Edits to a minibinder against a Geosporobacter PRC-barrel protein

The target is a PRC-barrel domain-containing protein from Geosporobacter.

Target sequence: MLKRGSDIIGLPVICLENGNKKGEIKDILFDSERMLLTAVLVAEGGLLHSSRIIYYQNISCFGEDAIMIQKSSFIEHVPMHYKNPFQFHTRHNILDLEVLTEEGQNIGMVQDLLLDIQKGKIIALILTDGLFHDLAEGRPLLPLAQEISFNDLSVIVPTEMKNEVQYHTGGLKKILALE

Starting binder sequence: MVEFTATALGYIEDGDDTLAFFRTEDGDLFPLPDPPEDYVDDAEYTVRASADGDDITVDVELID

Structure prediction before any mutation:
Amino acid sequence: MLKRGSDIIGLPVICLENGNKKGEIKDILFDSERMLLTAVLVAEGGLLHSSRIIYYQNISCFGEDAIMIQKSSFIEHVPMHYKNPFQFHTRHNILDLEVLTEEGQNIGMVQDLLLDIQKGKIIALILTDGLFHDLAEGRPLLPLAQEISFNDLSVIVPTEMKNEVQYHTGGLKKILALE
Amino acid sequence: MVEFTATALGYIEDGDDTLAFFRTEDGDLFPLPDPPEDYVDDAEYTVRASADGDDITVDVELID
């Protein structure tokens, strides 16, 4: 089952143990080297707004209207420090970053993630050229690969990966030798 | 007309529209609007694609 990152953001978290709402999804954490969905960030009202996360393996269901967890203890409190040498990236931190080749060619900006929530994988980046388009109307997709480098200001890809960007029917045009 | 094998990755819904995704053996990713009724995640399909001017026609058939 595929979802966009934006399809998950803002969903309520419901605890199956007691039916209680435990907040809503604020962000998605992923490991770009392994292309894995690692956790979701939850915010909940309270005296101190600390980071609360749910690890992917503790999510029972990514529903259309809610994220389901078995018990409230699966919501773990973590420091607000989100960068370290072995860090997970966040969807928020990569949004609107320019995607550049190693030769400095701009191939778009990050608009969203395409997620395989059943396998816990990141499939692709959804890109934009600054114009608003629906996915069905040919918004560019960049398949996620280990060679992609996520930095504070940009996403760097090998130059040959500009040919991997899939526009509306673009992957089919490559296969049909129409490019 | 070109014929090749692709694996179904899943689909997303955008209102009443459905957009399926396929990956070829070479790793190419392509979307397909209006996926077949027999669309099953991880299943393999024979894909037949052709172009008529600017129009691309795609037919997918589940491999048993």

All structures and outcomes here are computed predictions, not laboratory measurements.

Under the binder edits I12→L, D14→N and P31→F, predicted binding to the target is better. On the first strand, L12 keeps the old contacts with target L2, R4 and L114, trading L135 for K3. Binder D14 sits near the like charge of target D134, whereas neutral N14 hydrogen-bonds to D134 and R4. On the third strand, P31 has no steady partner, but F31 lies against target A136, T169 and G170. Less repulsion and more buried surface may both help. This becomes the working design.

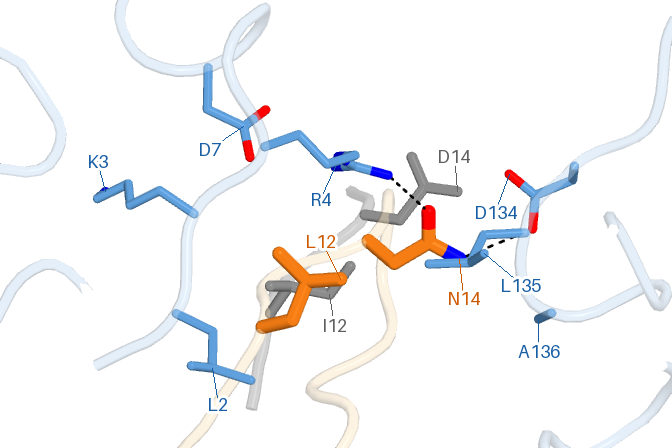
I12→L and D14→N near target L2, R4 and D134, with old side chains gray, new ones orange and target residues blue. Each close-up shows one of several predicted models, with close polar atoms joined by dashes; some don't hold up in repeat predictions, and the text doesn't count them.

The predicted grip of the L12→T, F22→I, D28→Y, F31→R variant loosens sharply. It cannot be placed reliably, so its new contacts are unknown. The edits shrink the leucine beside target L114, remove the salt bridge to target K174 and replace the ring at 31 with a charge; binder F22 has no steady contact to lose. The working design stands.

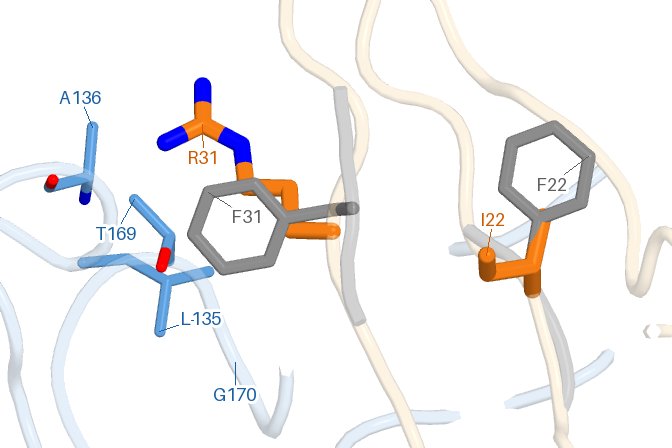
F31→R and F22→I, laid onto the earlier pose, with target L135, A136, T169 and G170.

With F30→Y, D42→E and I56→K, the predicted affinity of the binder falls. The placement is again uncertain. Binder F30 and I56 both touch the helical target residue L172, and I56 also reaches L176 and L178, so a hydroxyl or a charge may suit this greasy surface poorly. E42 lengthens the acid that pairs with target K119. None of these edits is kept.

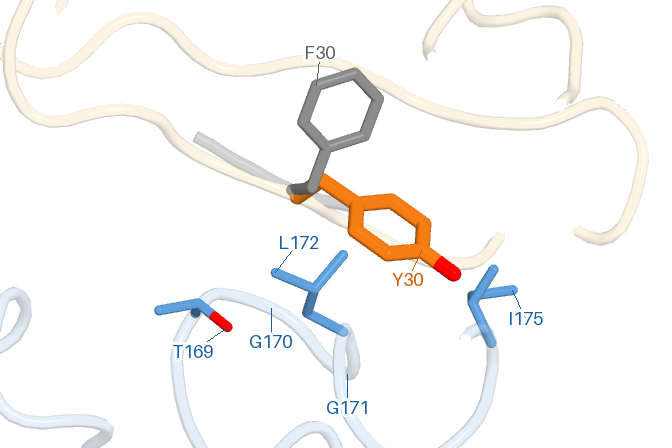
F30→Y beside target G171, L172 and I175.

With Y11→L, F30→I and P33→I included, the binder is expected to outbind the working design by a wide margin. Binder P33 has no steady contact, whereas I33 rests against target H168 and forms a backbone hydrogen bond with it. Proline lacks an amide hydrogen, so replacing it plausibly lets the strand pair with this target loop. I30 keeps the contacts of F30 with target G171 and L172, while L11 loses the backbone bond of Y11 to target L2. Binder N14 shifts from target R4 toward G138 and the R139 backbone. All three edits are carried forward, their separate shares unknown.

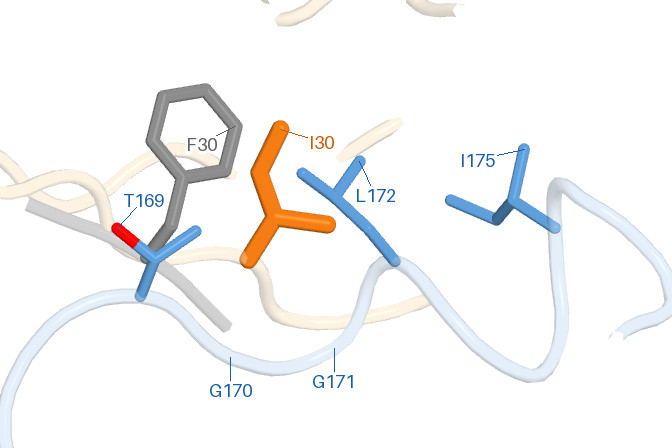
F30→I beside target G171, L172 and I175.

With L12→K, D28→M and D41→E introduced, predicted affinity drops steeply. No dependable pose emerges. K12 puts a positive charge where leucine meets target R4 and L114, and M28 cannot form the salt bridge to target K174; either could be costly. E41 lengthens the acid that bonds to the target M1 backbone. The working design is unchanged.

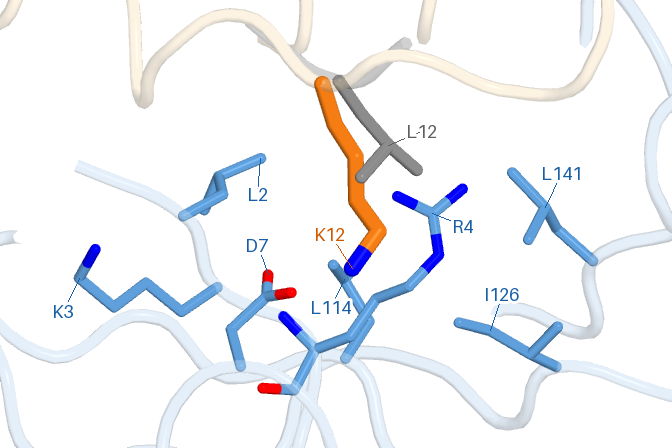
L12→K, laid onto the earlier pose, near target R4, L114 and L141.

Under E13→Q, D16→R, L19→I and D41→E, modelled binding is better. Each new residue keeps its predecessor's contacts: Q13 a backbone bond to target R4, loop residue R16 a backbone bond to target A136, I19 a contact with target H168, and E41 a bond to the target M1 backbone. These contacts do not explain the gain, although removing acids near target E137 might help. E41 is evidently tolerable here, and all four edits join the working design.

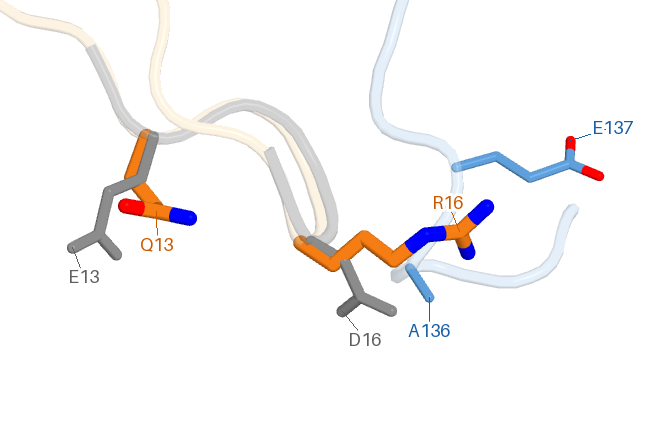
D16→R and E13→Q, with target A136 and E137.

The computed grip of the N14→L, L29→I, F31→Y, L32→H variant loosens greatly. L14 touches target L141 but gives up the hydrogen bonds of N14 to the backbone of target R139 and Y167. I29 keeps the contacts with target I123 and P143. Y31 retains most of the old ring's contacts and bonds to the backbone of target L141 and Q166, while H32 bonds to target T169. Binder D17 and I19, however, lose target H168. The new polar bonds apparently fail to offset the losses, and the variant is set aside.

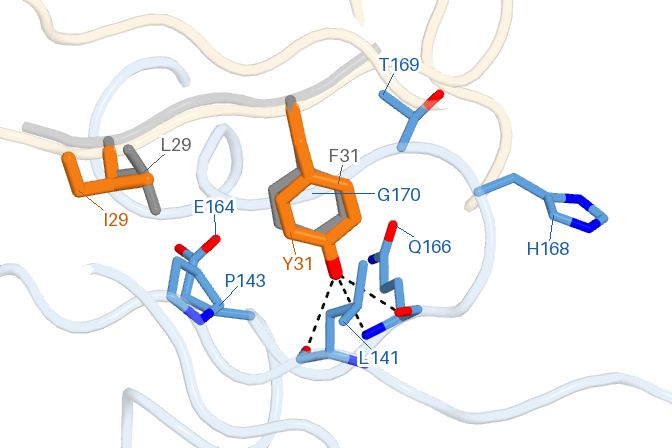
F31→Y and L29→I, with target L141, P143 and Q166.

With F4→Y, N14→R and F21→W, predicted affinity falls a long way. The pose is too uncertain to read. Binder F4 touches target I175, N14 fits against the target backbone at G138 and R139, and F21 covers target L2, L114 and I123. Every replacement is larger, so crowding is a possible cause. The working design stays.

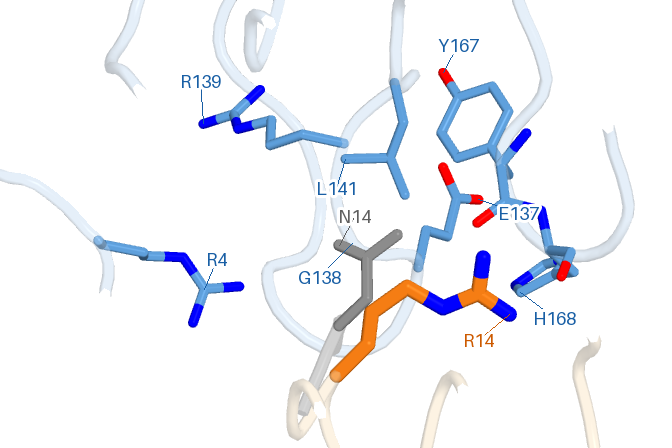
N14→R, laid onto the earlier pose, near target R4, G138, R139 and Y167.

As long as D17→G, I19→V and E41→Y are included, the binder is expected to underperform the working design badly. It finds no trustworthy placement. On the second strand, D17 and I19 both meet target H168, and trimming them may leave that histidine unsupported. Y41 puts a bulky ring in place of the acid bonded to target M1. The edits are dropped.

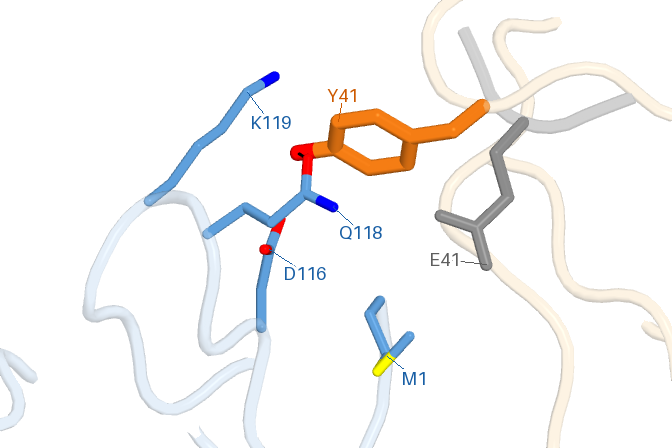
E41→Y near target M1, D116, Q118 and K119.

With N14→S, F31→R and I33→P introduced, modelled affinity falls sharply. The binder shifts on the target. S14 loses the asparagine's hydrogen bonds and only grazes target R4 and L135. R31 bonds to several target backbone groups but retains only L141 among the ring's packing partners. P33 loses the backbone bonds to target H168 and T169, consistent with a need for strand pairing here. The working design is retained.

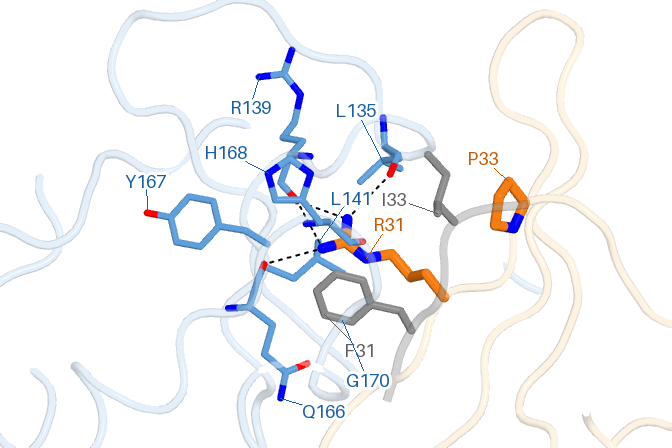
F31→R and I33→P, with target L135, R139, L141, Q166 and H168.

Under F31→Q, E41→M and D42→E, predicted binding is much worse. Q31 keeps the backbone bond to target G170 and bonds to Q166, but the ring's broad packing disappears. M41 touches target M1 without the former hydrogen bond, and E42 loses the bond to target Q118 and the salt bridge to K119. Both sites appear weakened, and nothing is carried forward.

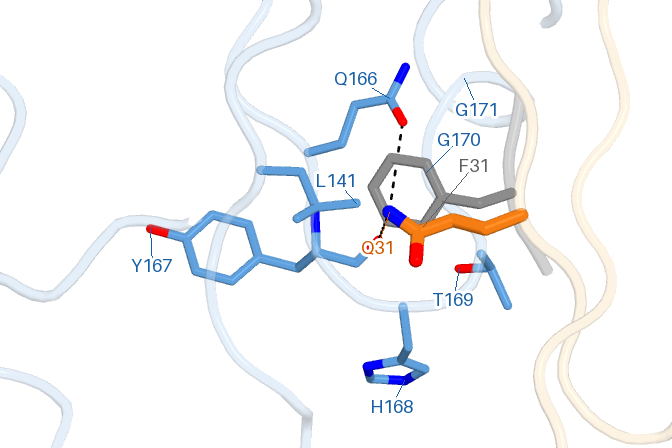
F31→Q near target L141, Q166, H168 and G170.

The predicted grip of the D28→Y, I30→F, F31→Q variant loosens markedly. Y28 leans on target K174 and I175 instead of forming a salt bridge, and F30 keeps target L172 but not G171. Q31 touches target H168 and bonds to the Y167 backbone, leaving L141 and P143. Both Q31 variants fare poorly, which suggests that the ring matters, though neither isolates it. The working design stands.

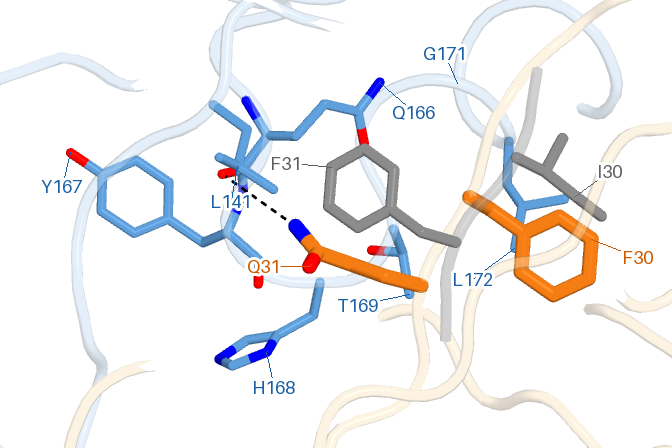
F31→Q and I30→F, with target L141, Y167, H168 and L172.

With G15→A, D17→N, T24→L and L32→K, computed affinity falls steeply. No reliable pose is available. Binder G15 lies in a loop skimming target L135 to G138, where glycine's flexibility may be needed. N17 removes the charge beside target H168, while L24 and K32 replace residues that only brush the target helix around L172 and I175. The variant is discarded.

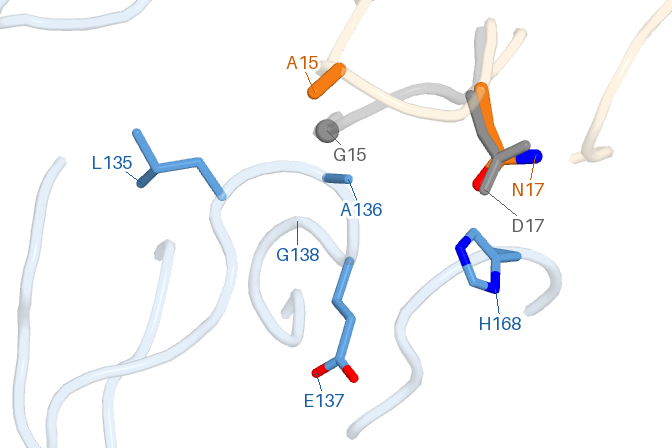
D17→N and G15→A, laid onto the earlier pose, with target L135 to G138 and H168.

With L9→Y, L12→V, G15→T and D28→L included, the binder is predicted to fall far short of the working design. Its placement is unresolved. Y9 adds bulk near target L2 and I123, V12 shortens the side chain reaching target L114 and L141, T15 replaces the loop glycine, and L28 forfeits the salt bridge to target K174. The cause cannot be narrowed down, and the edits are dropped.

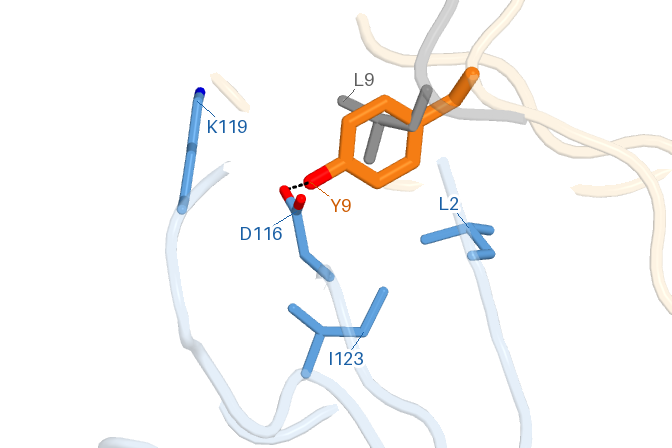
L9→Y near target L2, D116, K119 and I123.

With L29→I introduced alone, predicted affinity rises. Isoleucine touches target I123 and P143 just as leucine does. Elsewhere, binder F4 gains target L172, binder L9 gains I123 and binder F21 regains L141. A β-branched residue may steady the third strand and seat the sheet better. The earlier loss in a variant containing I29 therefore probably stems from its other edits. This becomes the working design.

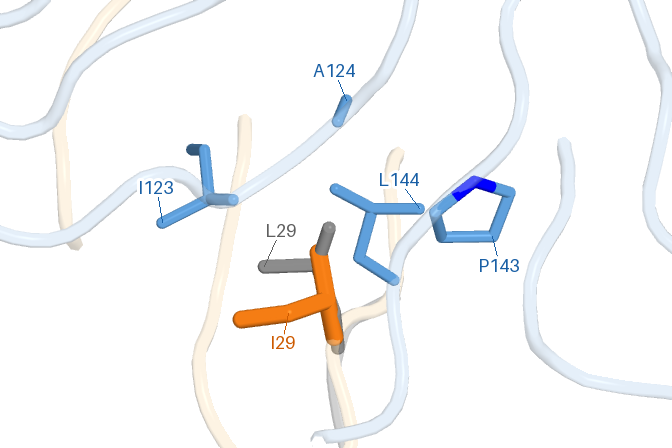
L29→I beside target I123, A124, P143 and L144.

Under L11→V, predicted binding is essentially unaffected. Both side chains only graze target L2, which suggests that they contribute little to the interface. The working design keeps L11.

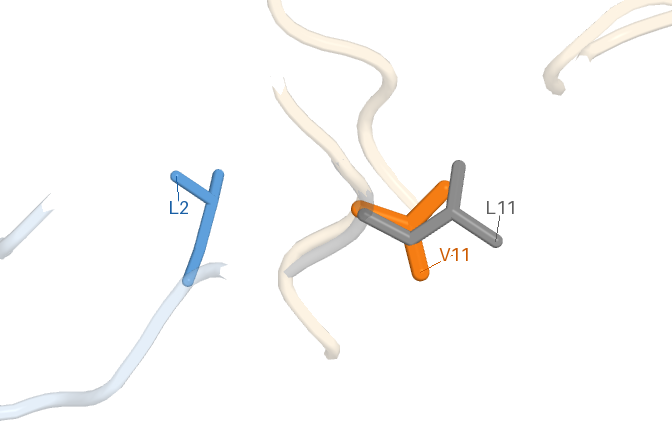
L11→V beside target L2.

The best design overall is the one completed by L29→I, and it is predicted to bind far better than the starting binder. It also carries Y11→L, I12→L, E13→Q, D14→N, D16→R, L19→I, F30→I, P31→F, P33→I and D41→E.

Final binder sequence: MVEFTATALGLLQNGRDTIAFFRTEDGDIIFLIDPPEDYVEDAEYTVRASADGDDITVDVELID

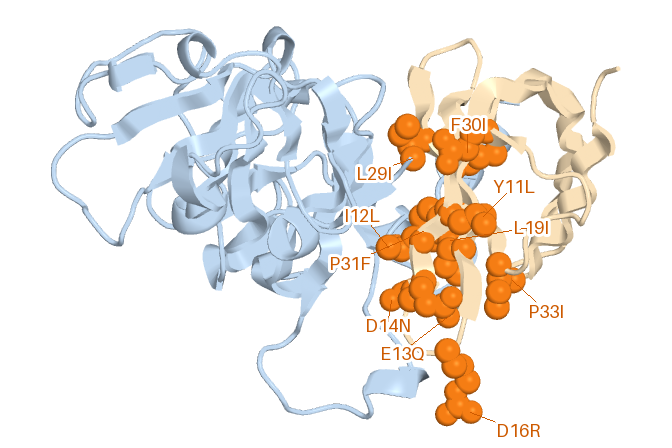
The final complex, with the target pale blue, the binder pale orange and side chains that differ from the start as orange spheres.

The predictions favor a binder that covers the target's hydrophobic strand residues L2, L114, I123, L141 and P143 with nonpolar side chains, here L9, L12, F21, I29 and F31. Binder F31 also spans the target loop from Q166 to G170, and a non-proline residue at 33 pairs with that loop's backbone. The target helix from L172 to L176 takes the hydrophobic binder residues V2, F4, I30 and I56. The favored polar contacts are binder N14 with the target backbone at R139 and Y167, and binder D17, D28, E41 and D42 with target H168, K174, M1 and K119, respectively.

The predictions disfavor polar or shorter residues at binder position 12, polar replacements for F31, proline at 33, and loss of N14, G15 or the acid at 28. These cautions are inferred from edits made in groups; only the benefit of I29 and the tolerance of valine at 11 are shown in isolation.